Scientist: What surface does the binder cover? The target is a short-chain dehydrogenase/reductase from Bacilli, possibly just one domain of it, and the binder is a nanobody.

Target sequence: MKPLSDATILITGATDGLGKMTAERFAKQGARVLLHGRNKEKGTQVLEEIKQTTNNQNIAYFNGDFSSLSSVAELSEQIISNDERLDILINNVGIGGGPRSKDEREISQDGFELRWAVNYLAQVLLTKKLLPIINEGARIINIASVGQSPIDFDDLKMEKIMMGTWHTLEAN

Starting nanobody: QVQLVESGGGLVQPGRSLRLSCAASGYTISQYYMAWYRQAPGKQRELVASIGVFGKTKYADSVKGRFTISRDNGKNTVYLQMNSLKPEDTAVYYCNVDFDNYWGQGTQVTVSS

The two are predicted to dock like this:
Amino acid sequence: MKPLSDATILITGATDGLGKMTAERFAKQGARVLLHGRNKEKGTQVLEEIKQTTNNQNIAYFNGDFSSLSSVAELSEQIISNDERLDILINNVGIGGGPRSKDEREISQDGFELRWAVNYLAQVLLTKKLLPIINEGARIINIASVGQSPIDFDDLKMEKIMMGTWHTLEAN
Amino acid sequence: QVQLVESGGGLVQPGRSLRLSCAASGYTISQYYMAWYRQAPGKQRELVASIGVFGKTKYADSVKGRFTISRDNGKNTVYLQMNSLKPEDTAVYYCNVDFDNYWGQGTQVTVSS
């Protein structure tokens, strides 16, 4: 595995919480960090903040709404347009358990149940679309929306891309 | 406020060159994907050239080898050098930042005998 300072890392859902903290940590170590969020104004704010706090200018922000498959396809094209290779993909976007009613059913822009569309379909589509720029031996890390804990990088393997494979981090 | 101003268009004979400029104010262009698009009468707007945040350039097949996109961070300006111009290059040329849906007035390029 190459040093993190030579690595390119895409983190989805990187504008707050665990995603933002993870992005800051990689940026502090000198990696090229590609941020994703769904709110362009907030995403631009976070981009400038991370550059300032880590003194790393090798950061970019990409906007996309995972409730829309066409938005995910556009996001993938924008990422490919800006960079040639990925070494780590962290799928961190998720909508999970909250105080919403169990009887409410939310539908994505494409007609799918919203949690399924956001937490699964969008991330699979993004990963598939990005395959042409994902390096051999790259790592794909899937973060569950339930039971969050920091990624244990000591457990990661250097393998080829495996669609549908993911790690669940439990912390409740 | 953020503004993009296209300039450098004009009427030229086939085979000649033009250099388009896109001057930005209100933000730093080195932080963004920048692109040139063009729209001929009755046609859809099409991507001509782009330059990414990290410097990766891409071109439409119809302009490869003839057009060059570049960026001067000191002047906060993106350029499109257009060589060996053809009548098919006649269009309004637009500068665009970061895949934004806003489009300015553009700059007219006309290639005619």
């Amino acid at each position: 595995m190459k040093p993190l300072s030579d690595a390119t890392i895409l983190i989805t859902g990187a504008t707050d919480g665990l995603g933002k903290m993870t992005a800051e940590r990689f940026a502090k170590q000198g990696a090229r960090v590609l941020l994703h969020g769904r709110n362009k104004e907030k995403g631009t704010q976070v981009l400038e903040e991370i550059k300032q706090t880590t003194n790393n200018q090798n950061i970019a922000y990409f906007n996309g709404d995972f409730s829309s498959l066409s938005s995910v396809a556009e996001l993938s094209e924008q990422i490919i347009s800006n960079d040639e290779r990925l070494d780590i993909l962290i799928n961190n976007v998720g909508i999970g358990g909250g105080p919403r009613s169990k009887d409410e059913r939310e539908i994505s822009q494409d007609g799918f149940e919203l949690r399924w569309a956001v937490n699964y379909l969008a991330q699979v589509l993004l990963t598939k679309k990005l395959l042409p720029i994902i390096n051999e031996g790259a790592r794909i890390i899937n973060i569950a929306s339930v039971g969050q804990s920091p990624i244990d990088f000591d457990d990661l393997k250097m393998e080829k891309i495996m669609m549908g494979t993911w790690h669940t981090l439990e912390a409740n | 406020q953020v503004q993009l101003v296209e300039s450098g268009g004009g009427l030229v004979q086939p085979g000649r060159s033009l250099r388009l400029s896109c001057a930005a104010s209100g933000y730093t262009i080195s932080q963004y994907y920048m692109a040139w698009y063009r729209q001929a009468p009755g046609k859809q707007r099409e991507l001509v050239a782009s330059i990414g945040v990290f410097g990766k350039t891409k071109y439409a097949d119809s302009v490869k080898g003839r057009f060059t996109i570049s960026r001067d961070n000191g002047k906060n300006t993106v350029y499109l050098q257009m060589n060996s111009l053809k009548p098919e290059d006649t269009a309004v040329y637009y500068c665009n930042v970061d895949f934004d849906n806003y489009w300015g007035q553009g700059t007219q390029v006309t290639v005619s005998s």

Colleague: It covers two helices, the strands beside them and nearby loops. The target's helices offer K40, E48, Q78, S81 and N82, its strands R32, L34, I59 and A60, and its loops N58, D83 and E84. Numbering is sequential along each chain and follows no antibody scheme. All structures and effects here come from computer predictions, with nothing measured.

Scientist: Call the running best the parent. What does Y33→R in the nanobody's CDR1 do?

Colleague: The predicted effect is about neutral, so the parent stays. Tyrosine rests against target S81 and N82, while arginine keeps only S81. Binder K58 gains contact with target D83, and binder D98 loses its salt bridge to target K40.

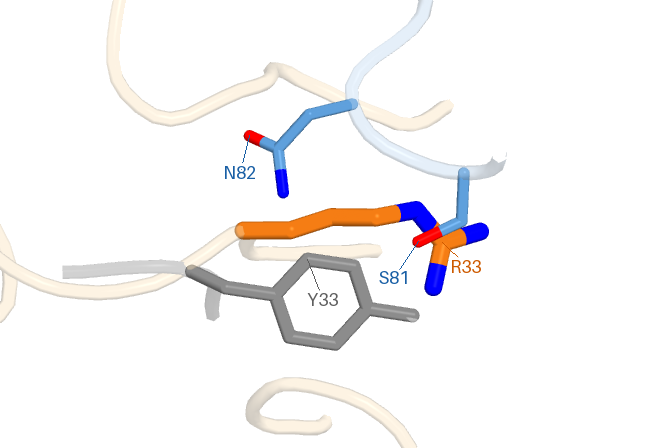
Y33→R beside target S81 and N82, with the old side chain gray, the new one orange and target residues blue. Only one of the repeated predictions is pictured each time, with dashes for its possible hydrogen bonds; the text counts only contacts that most of the models share.

Scientist: And F99→Y, in CDR3?

Colleague: It is predicted to weaken binding. Both rings lie against target Q78, so the contacts don't explain the loss. The added hydroxyl may be costly to bury.

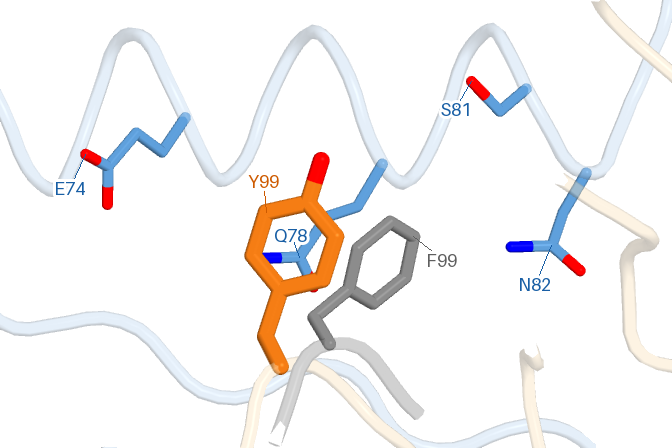
F99→Y near target Q78, S81 and N82.

Scientist: What about F54→N in CDR2?

Colleague: The predicted effect is strongly negative. Phenylalanine nestles among target R32, L34, N58, I59 and A60, whereas the asparagine variant has no reliable placement. A small polar side chain probably cannot fill this partly hydrophobic patch.

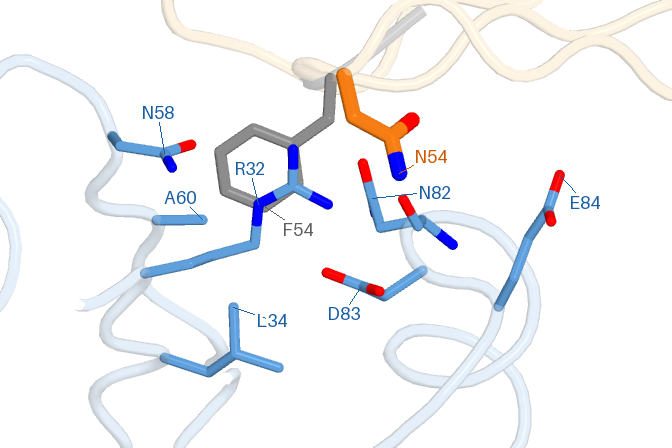
F54→N laid onto the parent's pose, near target R32, L34, N58 and A60.

Scientist: How does Y33→E fare?

Colleague: It is predicted to weaken binding greatly. Tyrosine touches target S81 and N82, but with glutamate no convincing complex emerges. Negative charge may be unwelcome at the end of this helix, where backbone carbonyls are exposed.

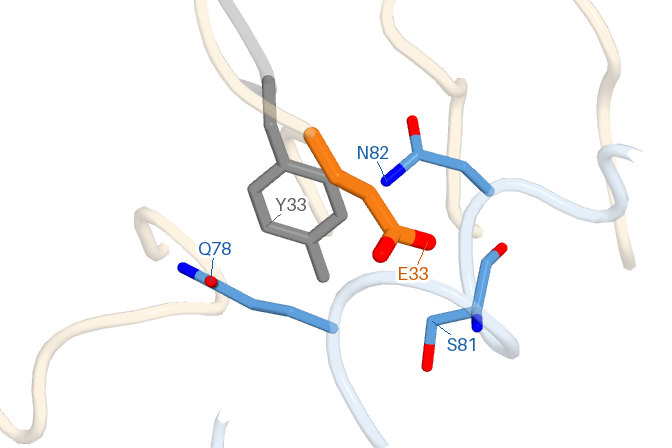
Y33→E near target Q78, S81 and N82.

Scientist: Suppose Y33→R and F99→L come together?

Colleague: The pair is predicted to strengthen binding, and both enter the parent. R33 again touches only target S81, and the bridge from binder D98 to target K40 again disappears. L99 keeps the contact with target Q78 and adds a hydrogen bond to it through the backbone. Since Y33→R alone is neutral, leucine seems to make the difference, at least alongside arginine, perhaps by letting the loop settle closer.

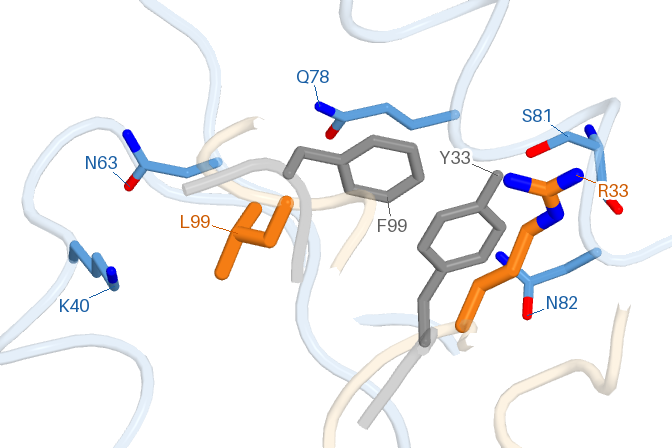
Y33→R and F99→L near target Q78, S81 and N82.

Scientist: What comes of G52→S in CDR2?

Colleague: Its predicted effect is positive, and it is carried forward. Glycine only grazes target N82, while serine sits against it, plausibly filling a small gap. Binder Q31 also reaches target T44, although binder K56 now lies near the similarly charged target R32.

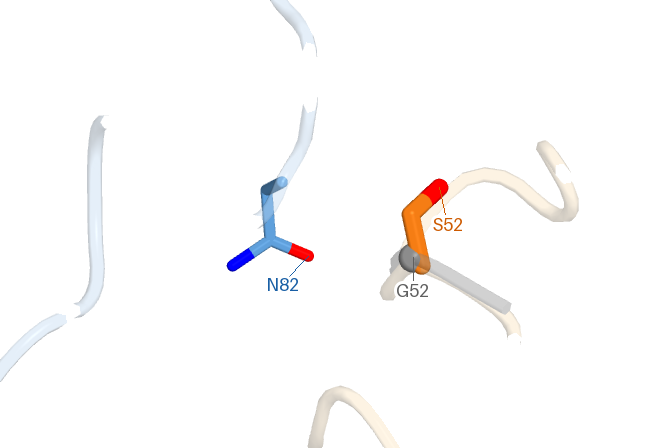
G52→S beside target N82.

Scientist: And D98→N in CDR3?

Colleague: This change is predicted to strengthen binding and joins the parent. Both residues touch target Q78 and hydrogen-bond to it through the backbone, so contacts don't account for the gain. With the bridge to target K40 already gone, shedding an unpaired charge may help.

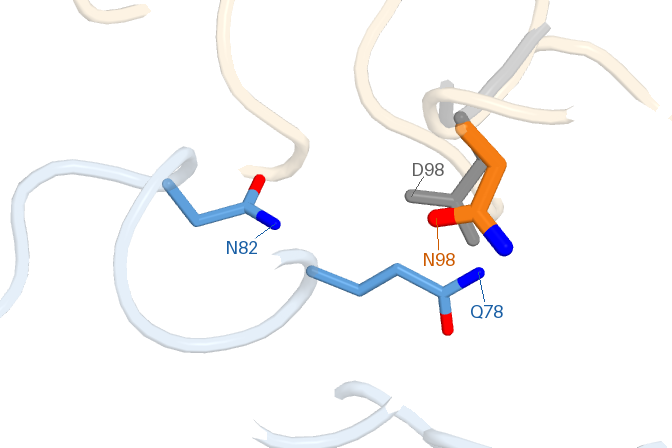
D98→N near target Q78 and N82.

Scientist: What happens with R33→G?

Colleague: The predicted effect is strongly negative. In this parent, arginine lies against target S81 and hydrogen-bonds to its backbone. Glycine has no side chain for either job, and the binder's position becomes uncertain.

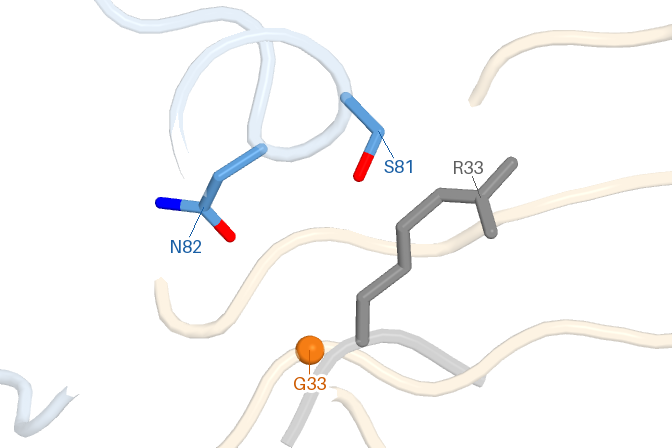
R33→G beside target S81 and N82.

Scientist: How about F54→K?

Colleague: Binding is predicted to weaken sharply. Lysine gives up the ring's patch and only brushes target D83 and E84. The binder shifts: its Q31 leaves target T44, L47 and E48 to hydrogen-bond with R32, and its T28 bonds to target K51. Those new bonds apparently cannot make up for the ring.

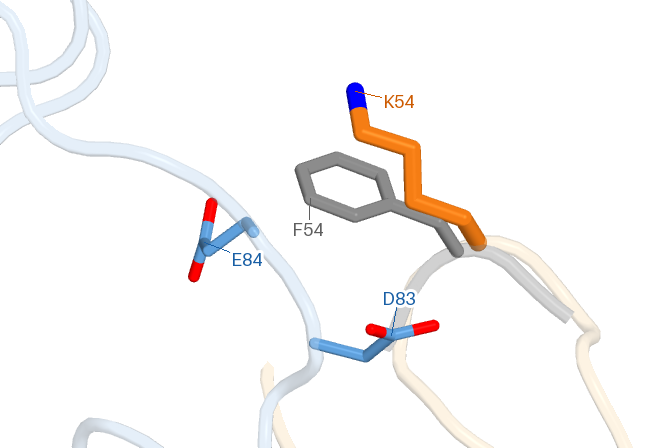
F54→K near target D83 and E84, with the parent laid onto the new pose.

Scientist: What does Y32→V in CDR1 do?

Colleague: It has a large negative predicted effect. Tyrosine only skims target K40 and T44, valine makes no lasting contact, and binder L99 loses target E77. Such light contacts hardly explain the drop, so the ring may support the binder's own loops.

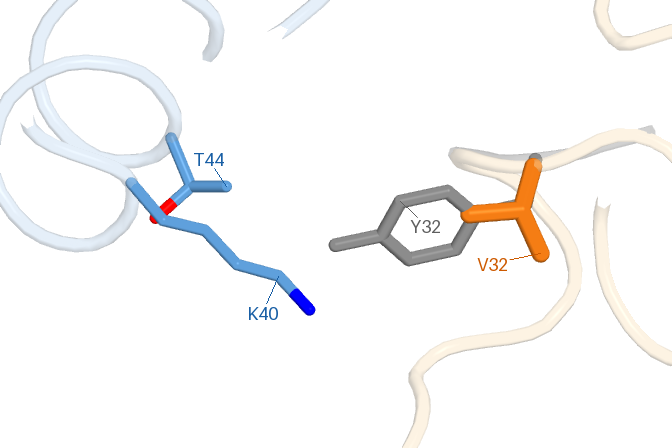
Y32→V near target K40 and T44.

Scientist: And R33→L?

Colleague: It is predicted to weaken binding substantially. Leucine touches target S81 and N82 but cannot make arginine's hydrogen bond. Binder N98 swaps its backbone bond with target Q78 for a side-chain one, and binder L99 loses target E77. Tyrosine and arginine, both long and able to donate hydrogen bonds, seem to suit this polar spot better.

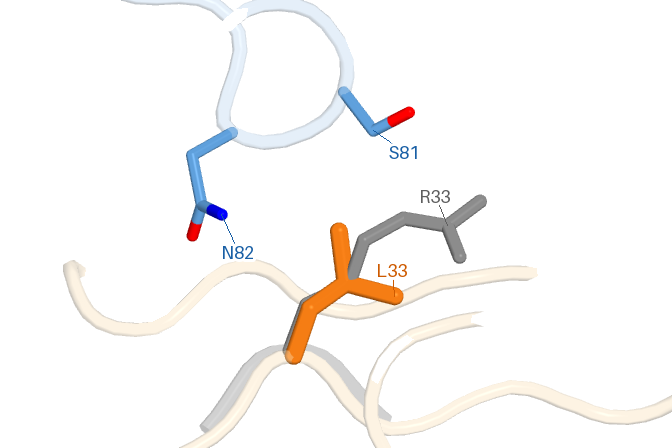
R33→L beside target S81 and N82.

Scientist: What about S52→Q with F54→E?

Colleague: Together their predicted effect is strongly negative. The parent's serine meets target N82 and its ring fills the strand patch, but this variant has no dependable pose. Losing the ring could be enough, though the trial cannot separate the two changes.

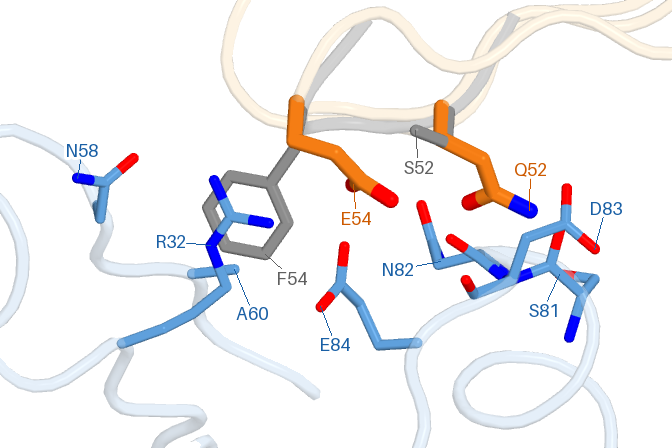
S52→Q and F54→E laid onto the parent's pose, near target R32, A60 and N82.

Scientist: How does F54→P turn out?

Colleague: The predicted effect is negative. Proline trades the ring's broad contacts for target D83 alone, and the binder moves as it does with lysine. Proline is nonpolar, but probably too short to span the patch.

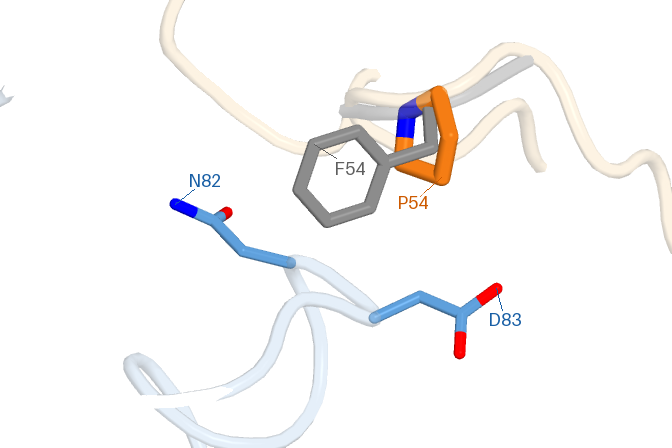
F54→P near target N82 and D83, with the parent laid onto the new pose.

Scientist: And F54→Y?

Colleague: That is predicted to weaken binding greatly. Of phenylalanine's partners, tyrosine keeps only target E84, and the same shift pulls binder Q31 off its helix. The patch may have no room or partner for a hydroxyl.

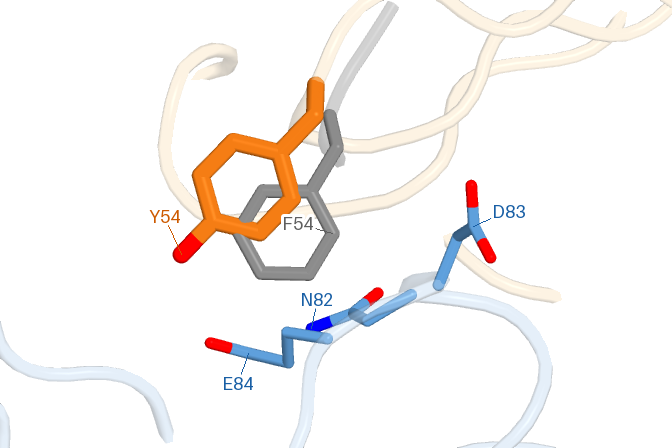
F54→Y near target N82, D83 and E84, with the parent laid onto the new pose.

Scientist: What does K56→R in CDR2 give?

Colleague: It gives a strongly negative predicted effect. Both side chains form a salt bridge with target E84, bond to the backbone of D83 and sit near the positive R32. Arginine even adds contact with D83, and binder N98 gains a bond to target Q78, so the contacts leave the loss unexplained.

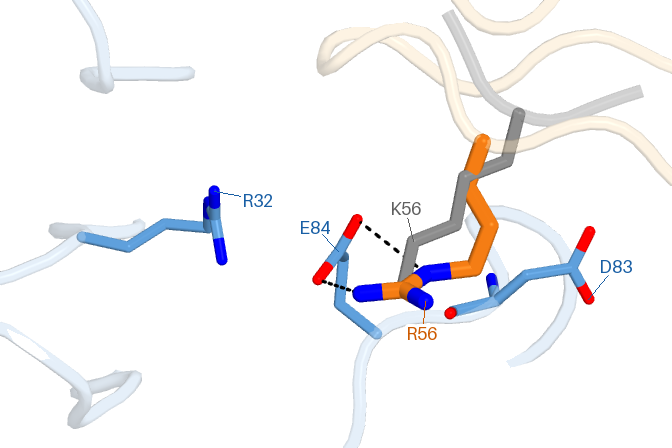
K56→R among target R32, D83 and E84.

Scientist: What about F54→R?

Colleague: Binding is predicted to weaken. Arginine forms a salt bridge with target D83 and bonds to its backbone, but it leaves the ring's patch and the binder shifts as before. The charge pair seems an inadequate substitute for that buried surface.

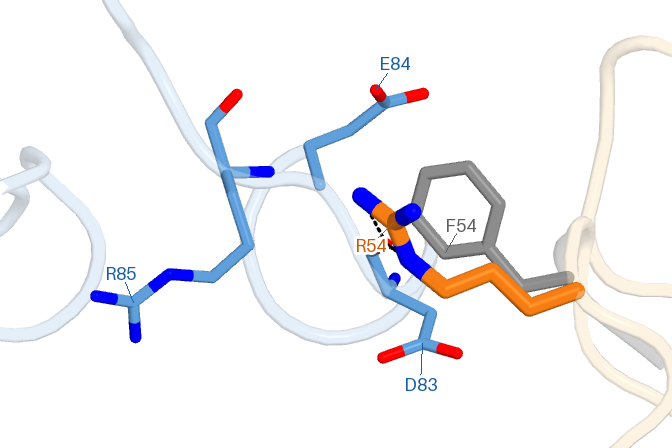
F54→R near target D83, E84 and R85, with the parent laid onto the new pose.

Scientist: And Y27→I in CDR1?

Colleague: The predicted effect is large and negative. Tyrosine lightly touches target K40, and isoleucine holds no consistent contact. Binder K56 is no longer near target R32, and binder L99 loses target E77. Direct contacts explain little, so this ring too may shape the loop.

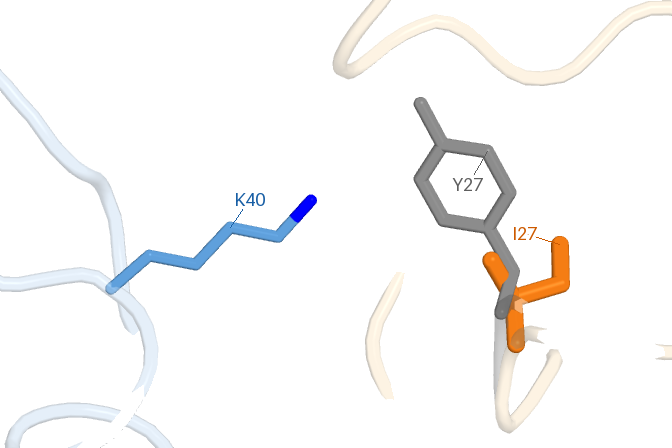
Y27→I near target K40.

Scientist: Which design comes out best?

Colleague: The one carrying Y33→R, G52→S, D98→N and F99→L. It is predicted to bind far more strongly than the start, with a confidently modelled interface.

Final nanobody: QVQLVESGGGLVQPGRSLRLSCAASGYTISQYRMAWYRQAPGKQRELVASISVFGKTKYADSVKGRFTISRDNGKNTVYLQMNSLKPEDTAVYYCNVNLDNYWGQGTQVTVSS

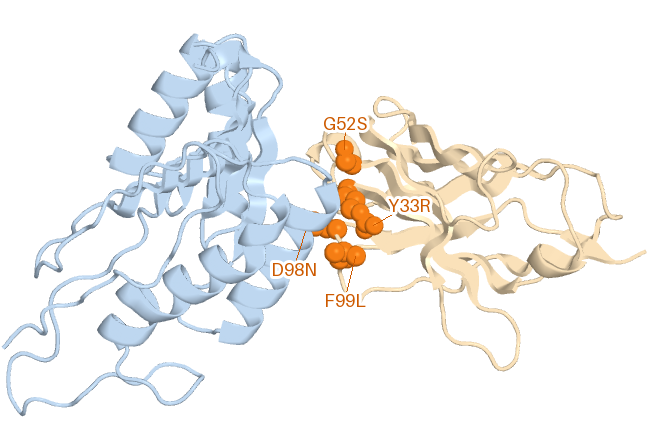
The whole final complex, with the target pale blue, the binder pale orange and the changed side chains as orange spheres.

Scientist: So what does this target want from a binder?

Colleague: The predictions favor phenylalanine at binder position 54, against target R32, L34, N58, I59 and A60. Along the helix from target E77 to N82, they favor a long hydrogen-bond donor such as arginine at binder 33, a small serine at 52, neutral asparagine at 98 and leucine at 99. Binder K56 pairs with target E84. Binder Q31, V53 and K58 also hold target E48, N82 and D83 respectively, though no trial changes them.

The predictions argue against every replacement tried at binder 54, against glycine, leucine or glutamate at 33, and against swapping the lightly touching tyrosines at 27 and 32 for branched aliphatic residues. Even conservative changes can be costly, including tyrosine at 54 or 99 and arginine at 56.